The target was the regulator protein of competence-specific genes.

Target sequence: MDNAAIEEMFETLGPITIRRMFGGKGIYCDGVILAVEVNGEILLKGDAETAPALEEAGARQWAYDGKGKPVKMPYWSIPDSAYDDPDEMARWVKLAYTAALRAKK

Starting nanobody (VHH), numbered sequentially rather than by an antibody scheme: EVQLVESGGRLVRTGGSLRLSCAASGFTREILVMGWFRQAPGKEREVVAAILIFTGNTWHADSVKGRFTISRDNAKNTVYLQMNSLKPEDTAVYYCAALQFNPVDDRFEIYWGQGTQVTVSS

Folding the sequences together gives this model.
Amino acid sequence: MDNAAIEEMFETLGPITIRRMFGGKGIYCDGVILAVEVNGEILLKGDAETAPALEEAGARQWAYDGKGKPVKMPYWSIPDSAYDDPDEMARWVKLAYTAALRAKK
Amino acid sequence: EVQLVESGGRLVRTGGSLRLSCAASGFTREILVMGWFRQAPGKEREVVAAILIFTGNTWHADSVKGRFTISRDNAKNTVYLQMNSLKPEDTAVYYCAALQFNPVDDRFEIYWGQGTQVTVSS
Repeated sequence: MDNAAIEEMFETLGPITIRRMFGGKGIYCDGVILAVEVNGEILLKGDAETAPALEEAGARQWAYDGKGKPVKMPYWSIPDSAYDDPDEMARWVKLAYTAALRAKK
Repeated sequence: EVQLVESGGRLVRTGGSLRLSCAASGFTREILVMGWFRQAPGKEREVVAAILIFTGNTWHADSVKGRFTISRDNAKNTVYLQMNSLKPEDTAVYYCAALQFNPVDDRFEIYWGQGTQVTVSS
């Protein structure tokens, strides 16, 4: 996904910074990472407060197969419905930023 | 502490081939991604290729697609960059890098090798 599309998707947050992370991207607002782009897919920062709503809406938590167990990352896919609903997209993006601020402690 | 040791950089002629290696050691957490970056004189360091360690999925910059191939061995501690059809524009210091996620600090951490020089002569 190109940077202009990412900037449009996250525009409700105001200025963002997109930094290359190997073959993917990190998406930052005010110096705080709130999303990543991996294999062409945007994954949103989540936590215990936001994960239930994300998963109820169909989001999948990013995980990879570790030594005998999945290693779960604090990032979730964006619910498919949000791609056709800019107001829903803005809500998920704002929740991701809130989760990112909580992680920054 | 993660240690990355690159090898294989040298002088080659235009149109030549070269294979770089990077061995990772000293890690206590799984490495998510390994990859190659390069930095030419007077330019910013740029990503060349990356491989997701657990899936084997690869990514290559458009400038090297079809010429460079990243791969790994079966032990997933070593990655390679096969470089074919080399051009003078490929002259750079090539750095191996590894990405980990630190769940204690909730932070992505990047580890770098020392770099290996690749020079492509006309």

All structures and binding outcomes here were computed by a structure prediction model, and none was measured in an experiment.

## Trial 1: G35F and F54I

The starting nanobody, the first template, received G35F in CDR1 and F54I in CDR2, and the variant was predicted to bind worse. Binder G35 had grazed target F22, while binder F54 had rested against target Y64 and D65. The variant could not be placed reliably. A ring at position 35 may have crowded target F22, but the effects of the two mutations could not be separated.

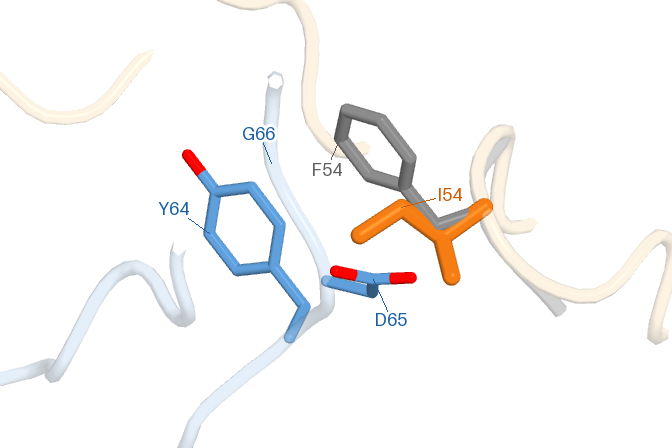
F54I near target Y64, D65 and G66, with the variant laid onto the template's pose, the old side chain in gray, the new one in orange and target residues in blue. These views use one predicted model apiece and draw its polar contacts as dashes; the discussion ignores those that don't recur across predictions.

## Trial 2: A98V

A98V in CDR3 left predicted binding about the same. The alanine had made only marginal contact with target F22, so there may have been little to lose. The variant's pose was uncertain, leaving the valine's contacts unknown, and the template kept its alanine.

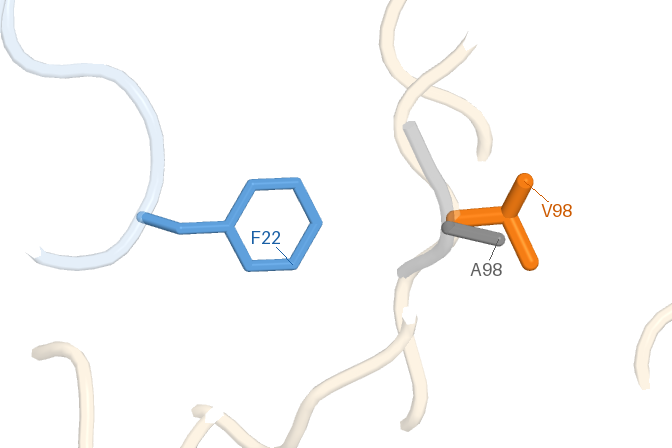
A98V beside target F22.

## Trial 3: F108M

With F108M in CDR3, the nanobody was predicted to bind more weakly. Binder F108 had sat in a hydrophobic patch formed by target M21, I33, V36, M73 and Y75, and no dependable pose emerged without it. Methionine is also nonpolar, but its flexible chain probably filled this patch less well than a broad, rigid ring.

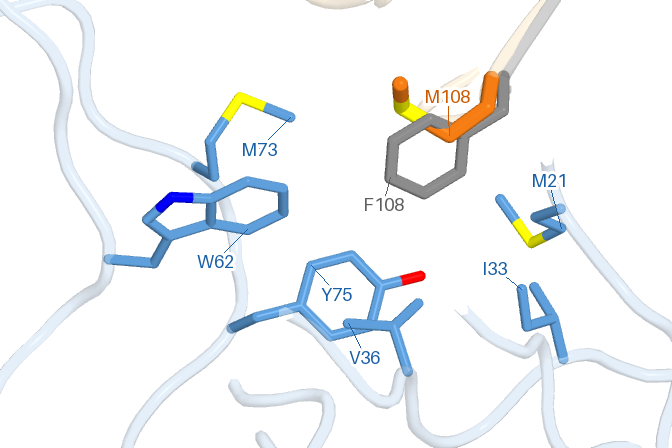
F108M laid onto the template's pose, among target M21, I33, V36, W62, M73 and Y75.

## Trial 4: V33L

The CDR1 mutation V33L scored below the template. Binder V33 had been one of several nonpolar side chains gathered around F22, which lies in a target loop. Leucine adds a carbon and moves the branch point outward without offering a polar group, so it may have disturbed that fit and given nothing in return. The modelled complex was too uncertain to confirm this.

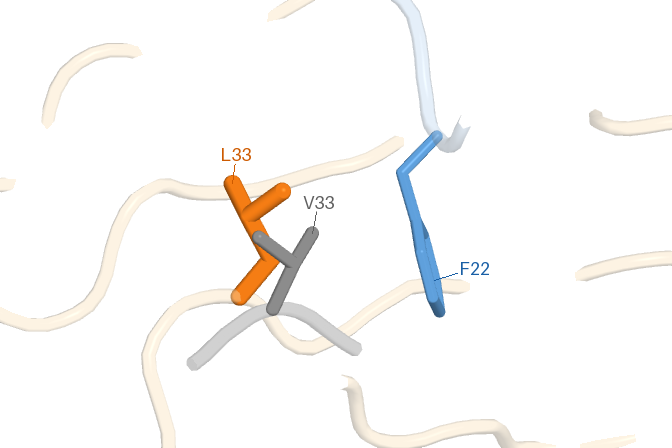
V33L next to target F22.

## Trial 5: F54S

F54S in CDR2 was predicted to boost binding. The phenylalanine had lain against target Y64 and D65, whereas the serine kept only the contact with Y64, so the contacts alone did not explain the gain. A small polar side chain may have suited the surroundings of the target's acidic D65 better than a bulky hydrophobic ring. This variant became the template.

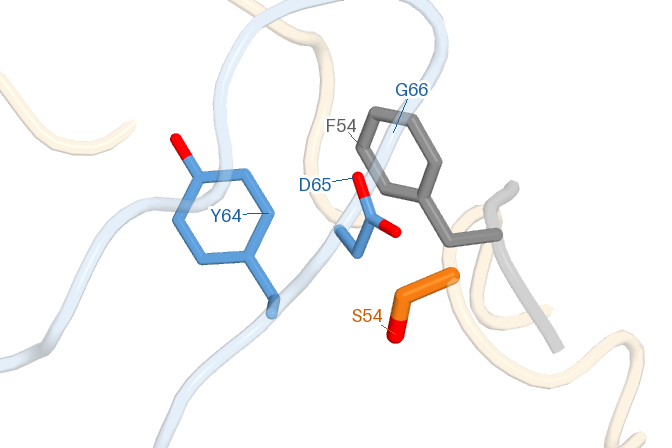
F54S with target Y64, D65 and G66.

## Trial 6: W59N and A97V

Combining W59N in CDR2 with A97V in CDR3 was predicted to diminish binding. Binder W59 had covered target G23, and binder A97 had touched target F22; the variant had no trustworthy pose. Glycine leaves the backbone open to a flat ring, a contact that asparagine would struggle to replace, while valine may have taken up room needed by target F22. Either mutation could have been responsible.

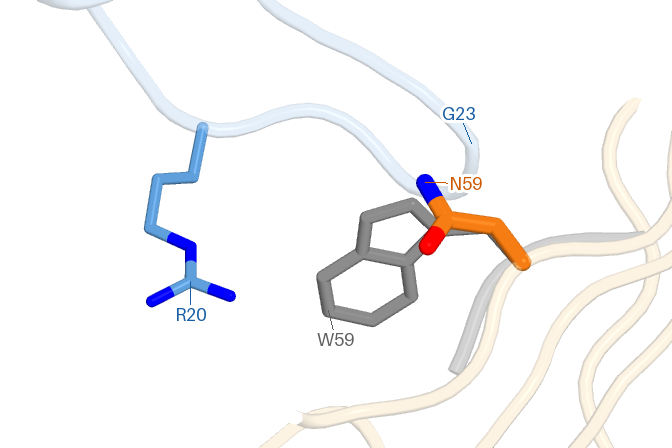
W59N near target R20 and G23.

## Trial 7: G35E

G35E in CDR1 scored far below the template. The glycine had been just within reach of target F22, and the glutamate variant could not be positioned with confidence. Having no side chain, glycine probably left space for the target's ring. Glutamate would have put both bulk and a charge into that nonpolar space.

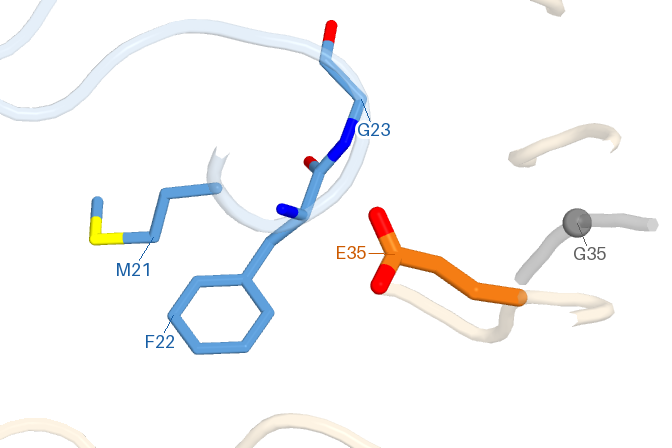
G35E alongside target M21, F22 and G23.

## Trial 8: A97R

The nanobody carrying A97R in CDR3 was predicted to bind much more weakly. Alanine's methyl group had met target F22, and no reliable contacts could be assigned to the arginine. A long, charged side chain probably did not fit there. A need for a small residue at position 97 would also agree with trial 6, although valine was not tested alone.

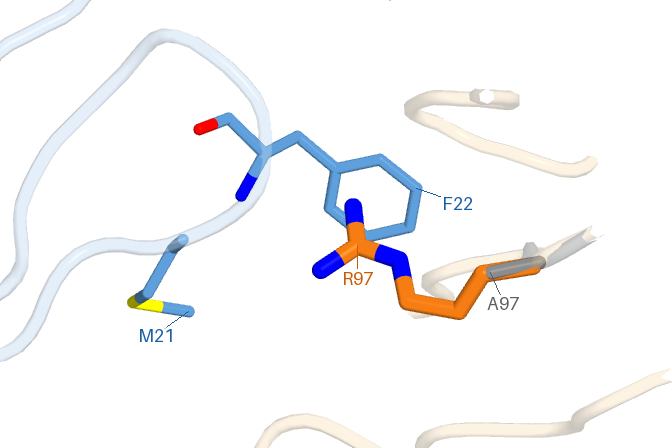
A97R laid onto the template's pose, with target M21 and F22.

## Trial 9: V33R and N57M

V33R in CDR1 and N57M in CDR2 together were predicted to diminish binding sharply. Binder V33 had pressed against target F22, while binder N57 had only brushed target N39. The variant's placement was unresolved. Arginine's length or positive charge may have been unsuitable beside the target's F22 loop, though a cost from the methionine could not be excluded.

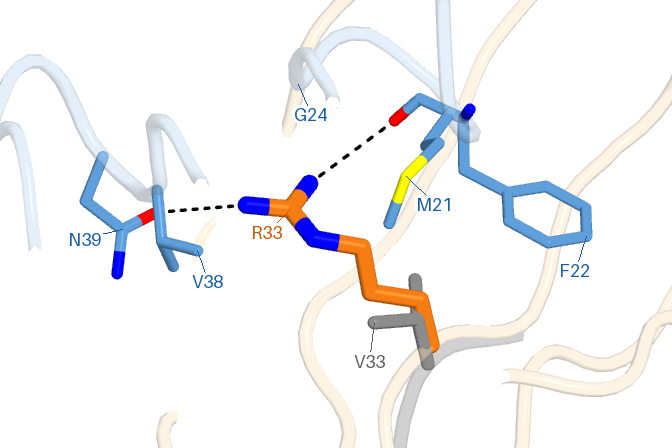
V33R with target M21, F22, G24, V38 and N39.

## Trial 10: L32H and G35L

Two CDR1 mutations, L32H and G35L, gave a variant predicted to bind far worse. In the template, binder L32 leaned on target Y64 and binder G35 lay at the edge of target F22, but the variant had no credible pose for comparison. Leucine at 35 may have blocked the space for the target's ring, as suspected for phenylalanine and glutamate. The more polar histidine at 32 could also have contributed.

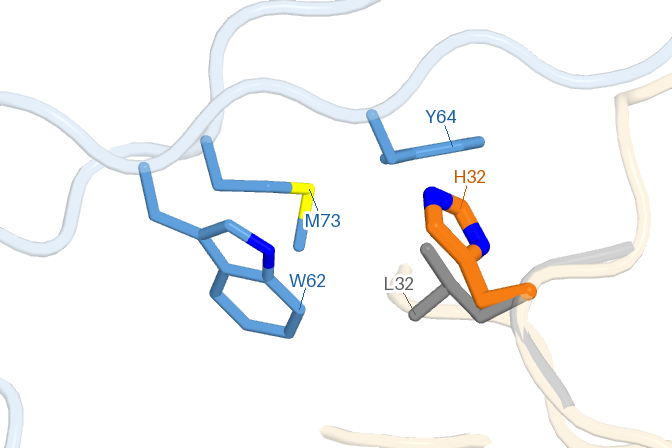
L32H laid onto the template's pose, near target W62, Y64 and M73.

## Trial 11: D106G

D106G in CDR3 was predicted to weaken binding greatly. The aspartate had formed a salt bridge with target K45, which glycine cannot make, and the variant's binding position was uncertain. Losing the charge pair was the likeliest cause. Glycine may also have loosened the CDR3 loop that presented binder F108 to its hydrophobic patch.

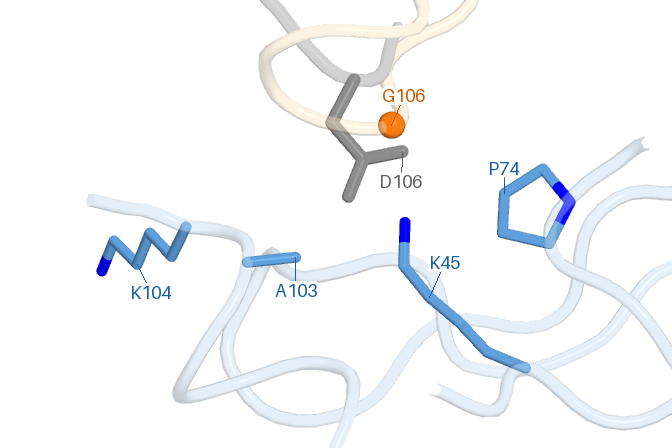
D106G near target K45, P74, A103 and K104.

## Trial 12: F108I

With F108I in CDR3, the design scored far below the template. The mutation removed the ring that had contacted target M21, I33, V36, M73 and Y75, and no convincing pose remained. Isoleucine is shorter and branches close to the backbone, so it probably could not span the patch. Together with F108M, this suggested that hydrophobicity alone was not enough here.

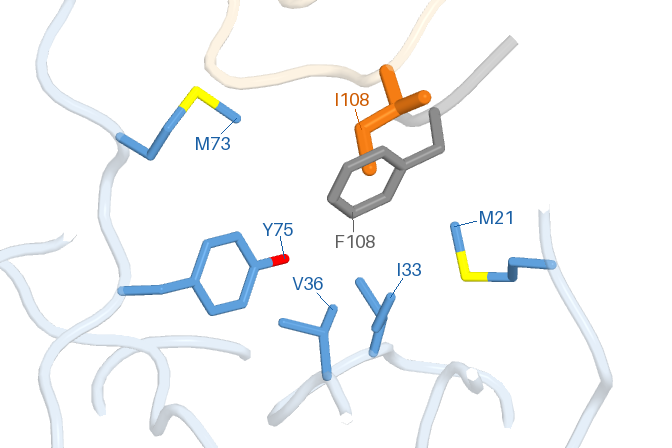
F108I among target M21, I33, V36, M73 and Y75.

## Trial 13: L32F and L52H

Pairing L32F in CDR1 with L52H in CDR2 produced a nanobody predicted to bind worse. Binder F32 kept the leucine's contact with target Y64 and also reached target W62. Binder H52, like the leucine before it, only skimmed target V38 and N39. These contacts did not account for the decline, and neither mutation could be singled out. The template still carried only F54S.

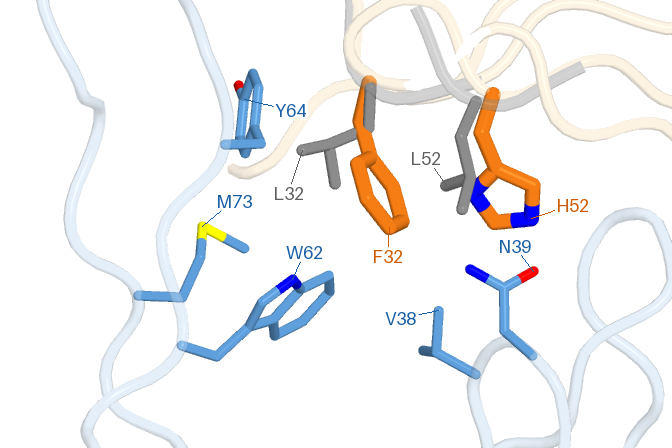
L32F and L52H with target V38, N39, W62, Y64 and M73.

## Trial 14: E30P and I110A

With E30P in CDR1 and I110A in CDR3, the nanobody was predicted to bind much more tightly, and it became the template. Binder E30 had contacted target Y64, G66 and K67 and hydrogen-bonded to the K67 backbone. Proline gave up K67, stayed against Y64 and G66, and added target V71, while a backbone hydrogen bond to Y64 persisted. Binder A110 made no consistent contact, whereas the isoleucine had touched target F22.

Elsewhere, binder L32 reached target W62, and binder F101 gained a backbone hydrogen bond to target Y64. Proline may have stiffened CDR1 in a shape that matched this surface, but the gain could be credited only to the pair.

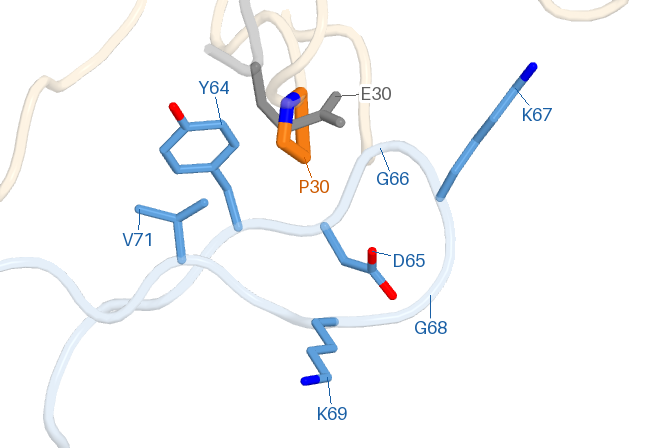
E30P beside target Y64, G66, K67, V71 and their neighbors.

## Trial 15: S54Y and W59E

The CDR2 mutations S54Y and W59E scored far below the new template. Binder S54 had been touching target D65, and binder W59 had lain across target R20 and G23. The variant could not be placed with any certainty. Tyrosine restored aromatic bulk where serine had been favored over phenylalanine. Glutamate might in principle have paired with target R20, but it lacked tryptophan's broad face. Either change may have contributed.

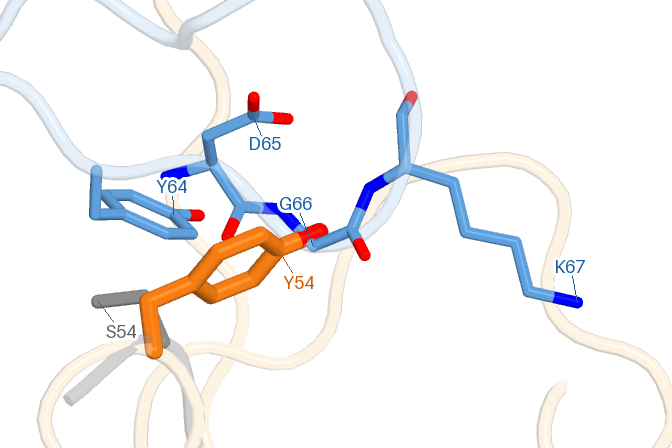
S54Y laid onto the template's pose, near target Y64, D65, G66 and K67.

## Trial 16: Q100L and F108R

Q100L and F108R, both in CDR3, were predicted to diminish binding. Binder Q100 had made glancing contact with target Y64, and binder F108 had occupied its hydrophobic patch. The variant adopted a different pose, in which neither new residue engaged the target consistently. A charged arginine would suit that patch poorly and may have prompted the shift, although its effect was not isolated.

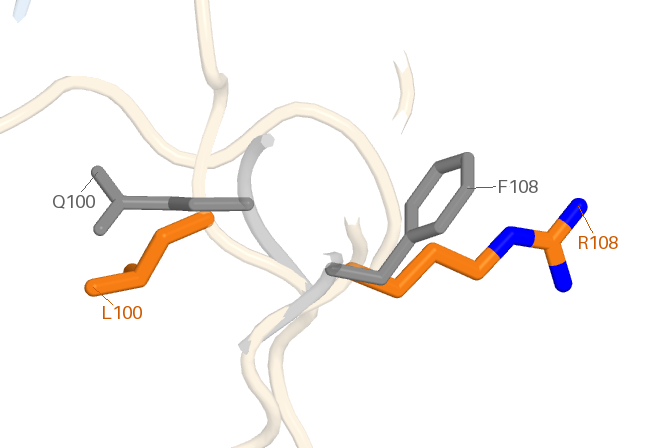
F108R and Q100L, with the old binder laid onto the new pose and no target residue close enough to be drawn.

## Trial 17: V33E

The variant with V33E in CDR1 was predicted to bind better, and the mutation was kept. Glutamate preserved valine's contact with target F22 and added a hydrogen bond to the backbone of target G23. Binder L99 also gained contact with target M21, and binder A110 with target F22. Meanwhile, target Y64 lost its packing against binder P30 and its backbone hydrogen bond with binder F101.

Glutamate's methylene groups probably served the target's ring while its carboxylate accepted a bond from the backbone. Neither the leucine nor the arginine tried here had such an acceptor in its side chain.

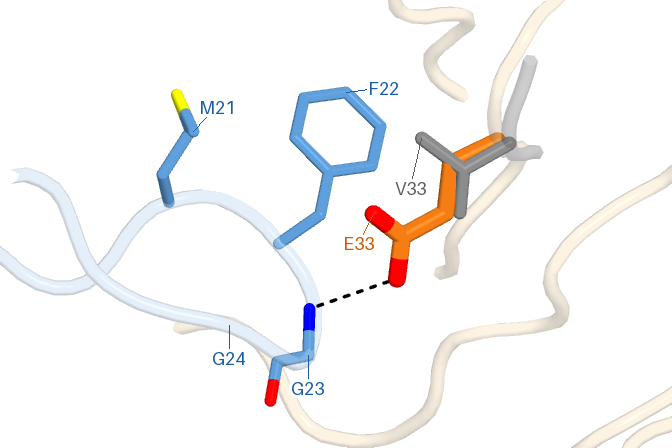
V33E with target M21, F22, G23 and G24.

## The final design

The best design carried E30P, V33E, F54S and I110A. It was predicted to bind far better than the starting nanobody, and its interface was modelled with confidence.

Final sequence: EVQLVESGGRLVRTGGSLRLSCAASGFTRPILEMGWFRQAPGKEREVVAAILISTGNTWHADSVKGRFTISRDNAKNTVYLQMNSLKPEDTAVYYCAALQFNPVDDRFEAYWGQGTQVTVSS

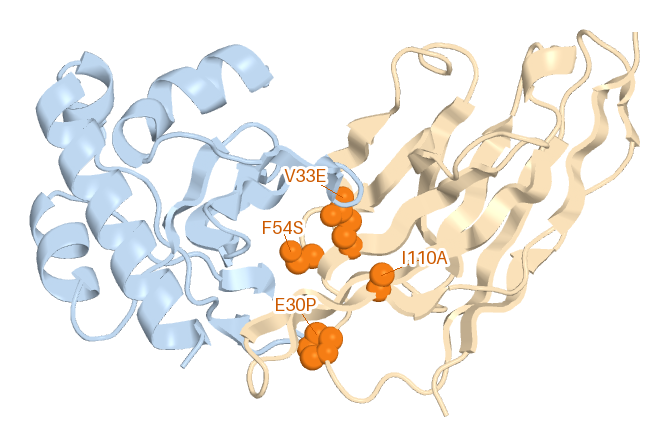
The whole final complex, with the target in pale blue, the binder in pale orange and the side chains that differ from the start as orange spheres.

## What the target wanted from a binder

The predictions favored a largely nonpolar pocket around target F22, built from binder F37, V47, A50, A97, L99 and A110. Beside it, binder E33 both touched the ring and bonded to the target backbone. In CDR3, they favored an aromatic F108 on the patch around target M21, I33 and Y75, and an acidic D106 opposite target K45. Near target Y64 and D65, the best combination was binder P30 (tested only with A110), L32 and a small, polar S54. Binder W59 covered target R20 and G23, though it was never changed alone.

The predictions argued against adding bulk or charge at binder positions 35 and 97, placing leucine at 33, removing the acid at 106 or replacing the ring at 108. Less certainly, they also disfavored arginine at 33, large rings at 54 and smaller polar residues at 59.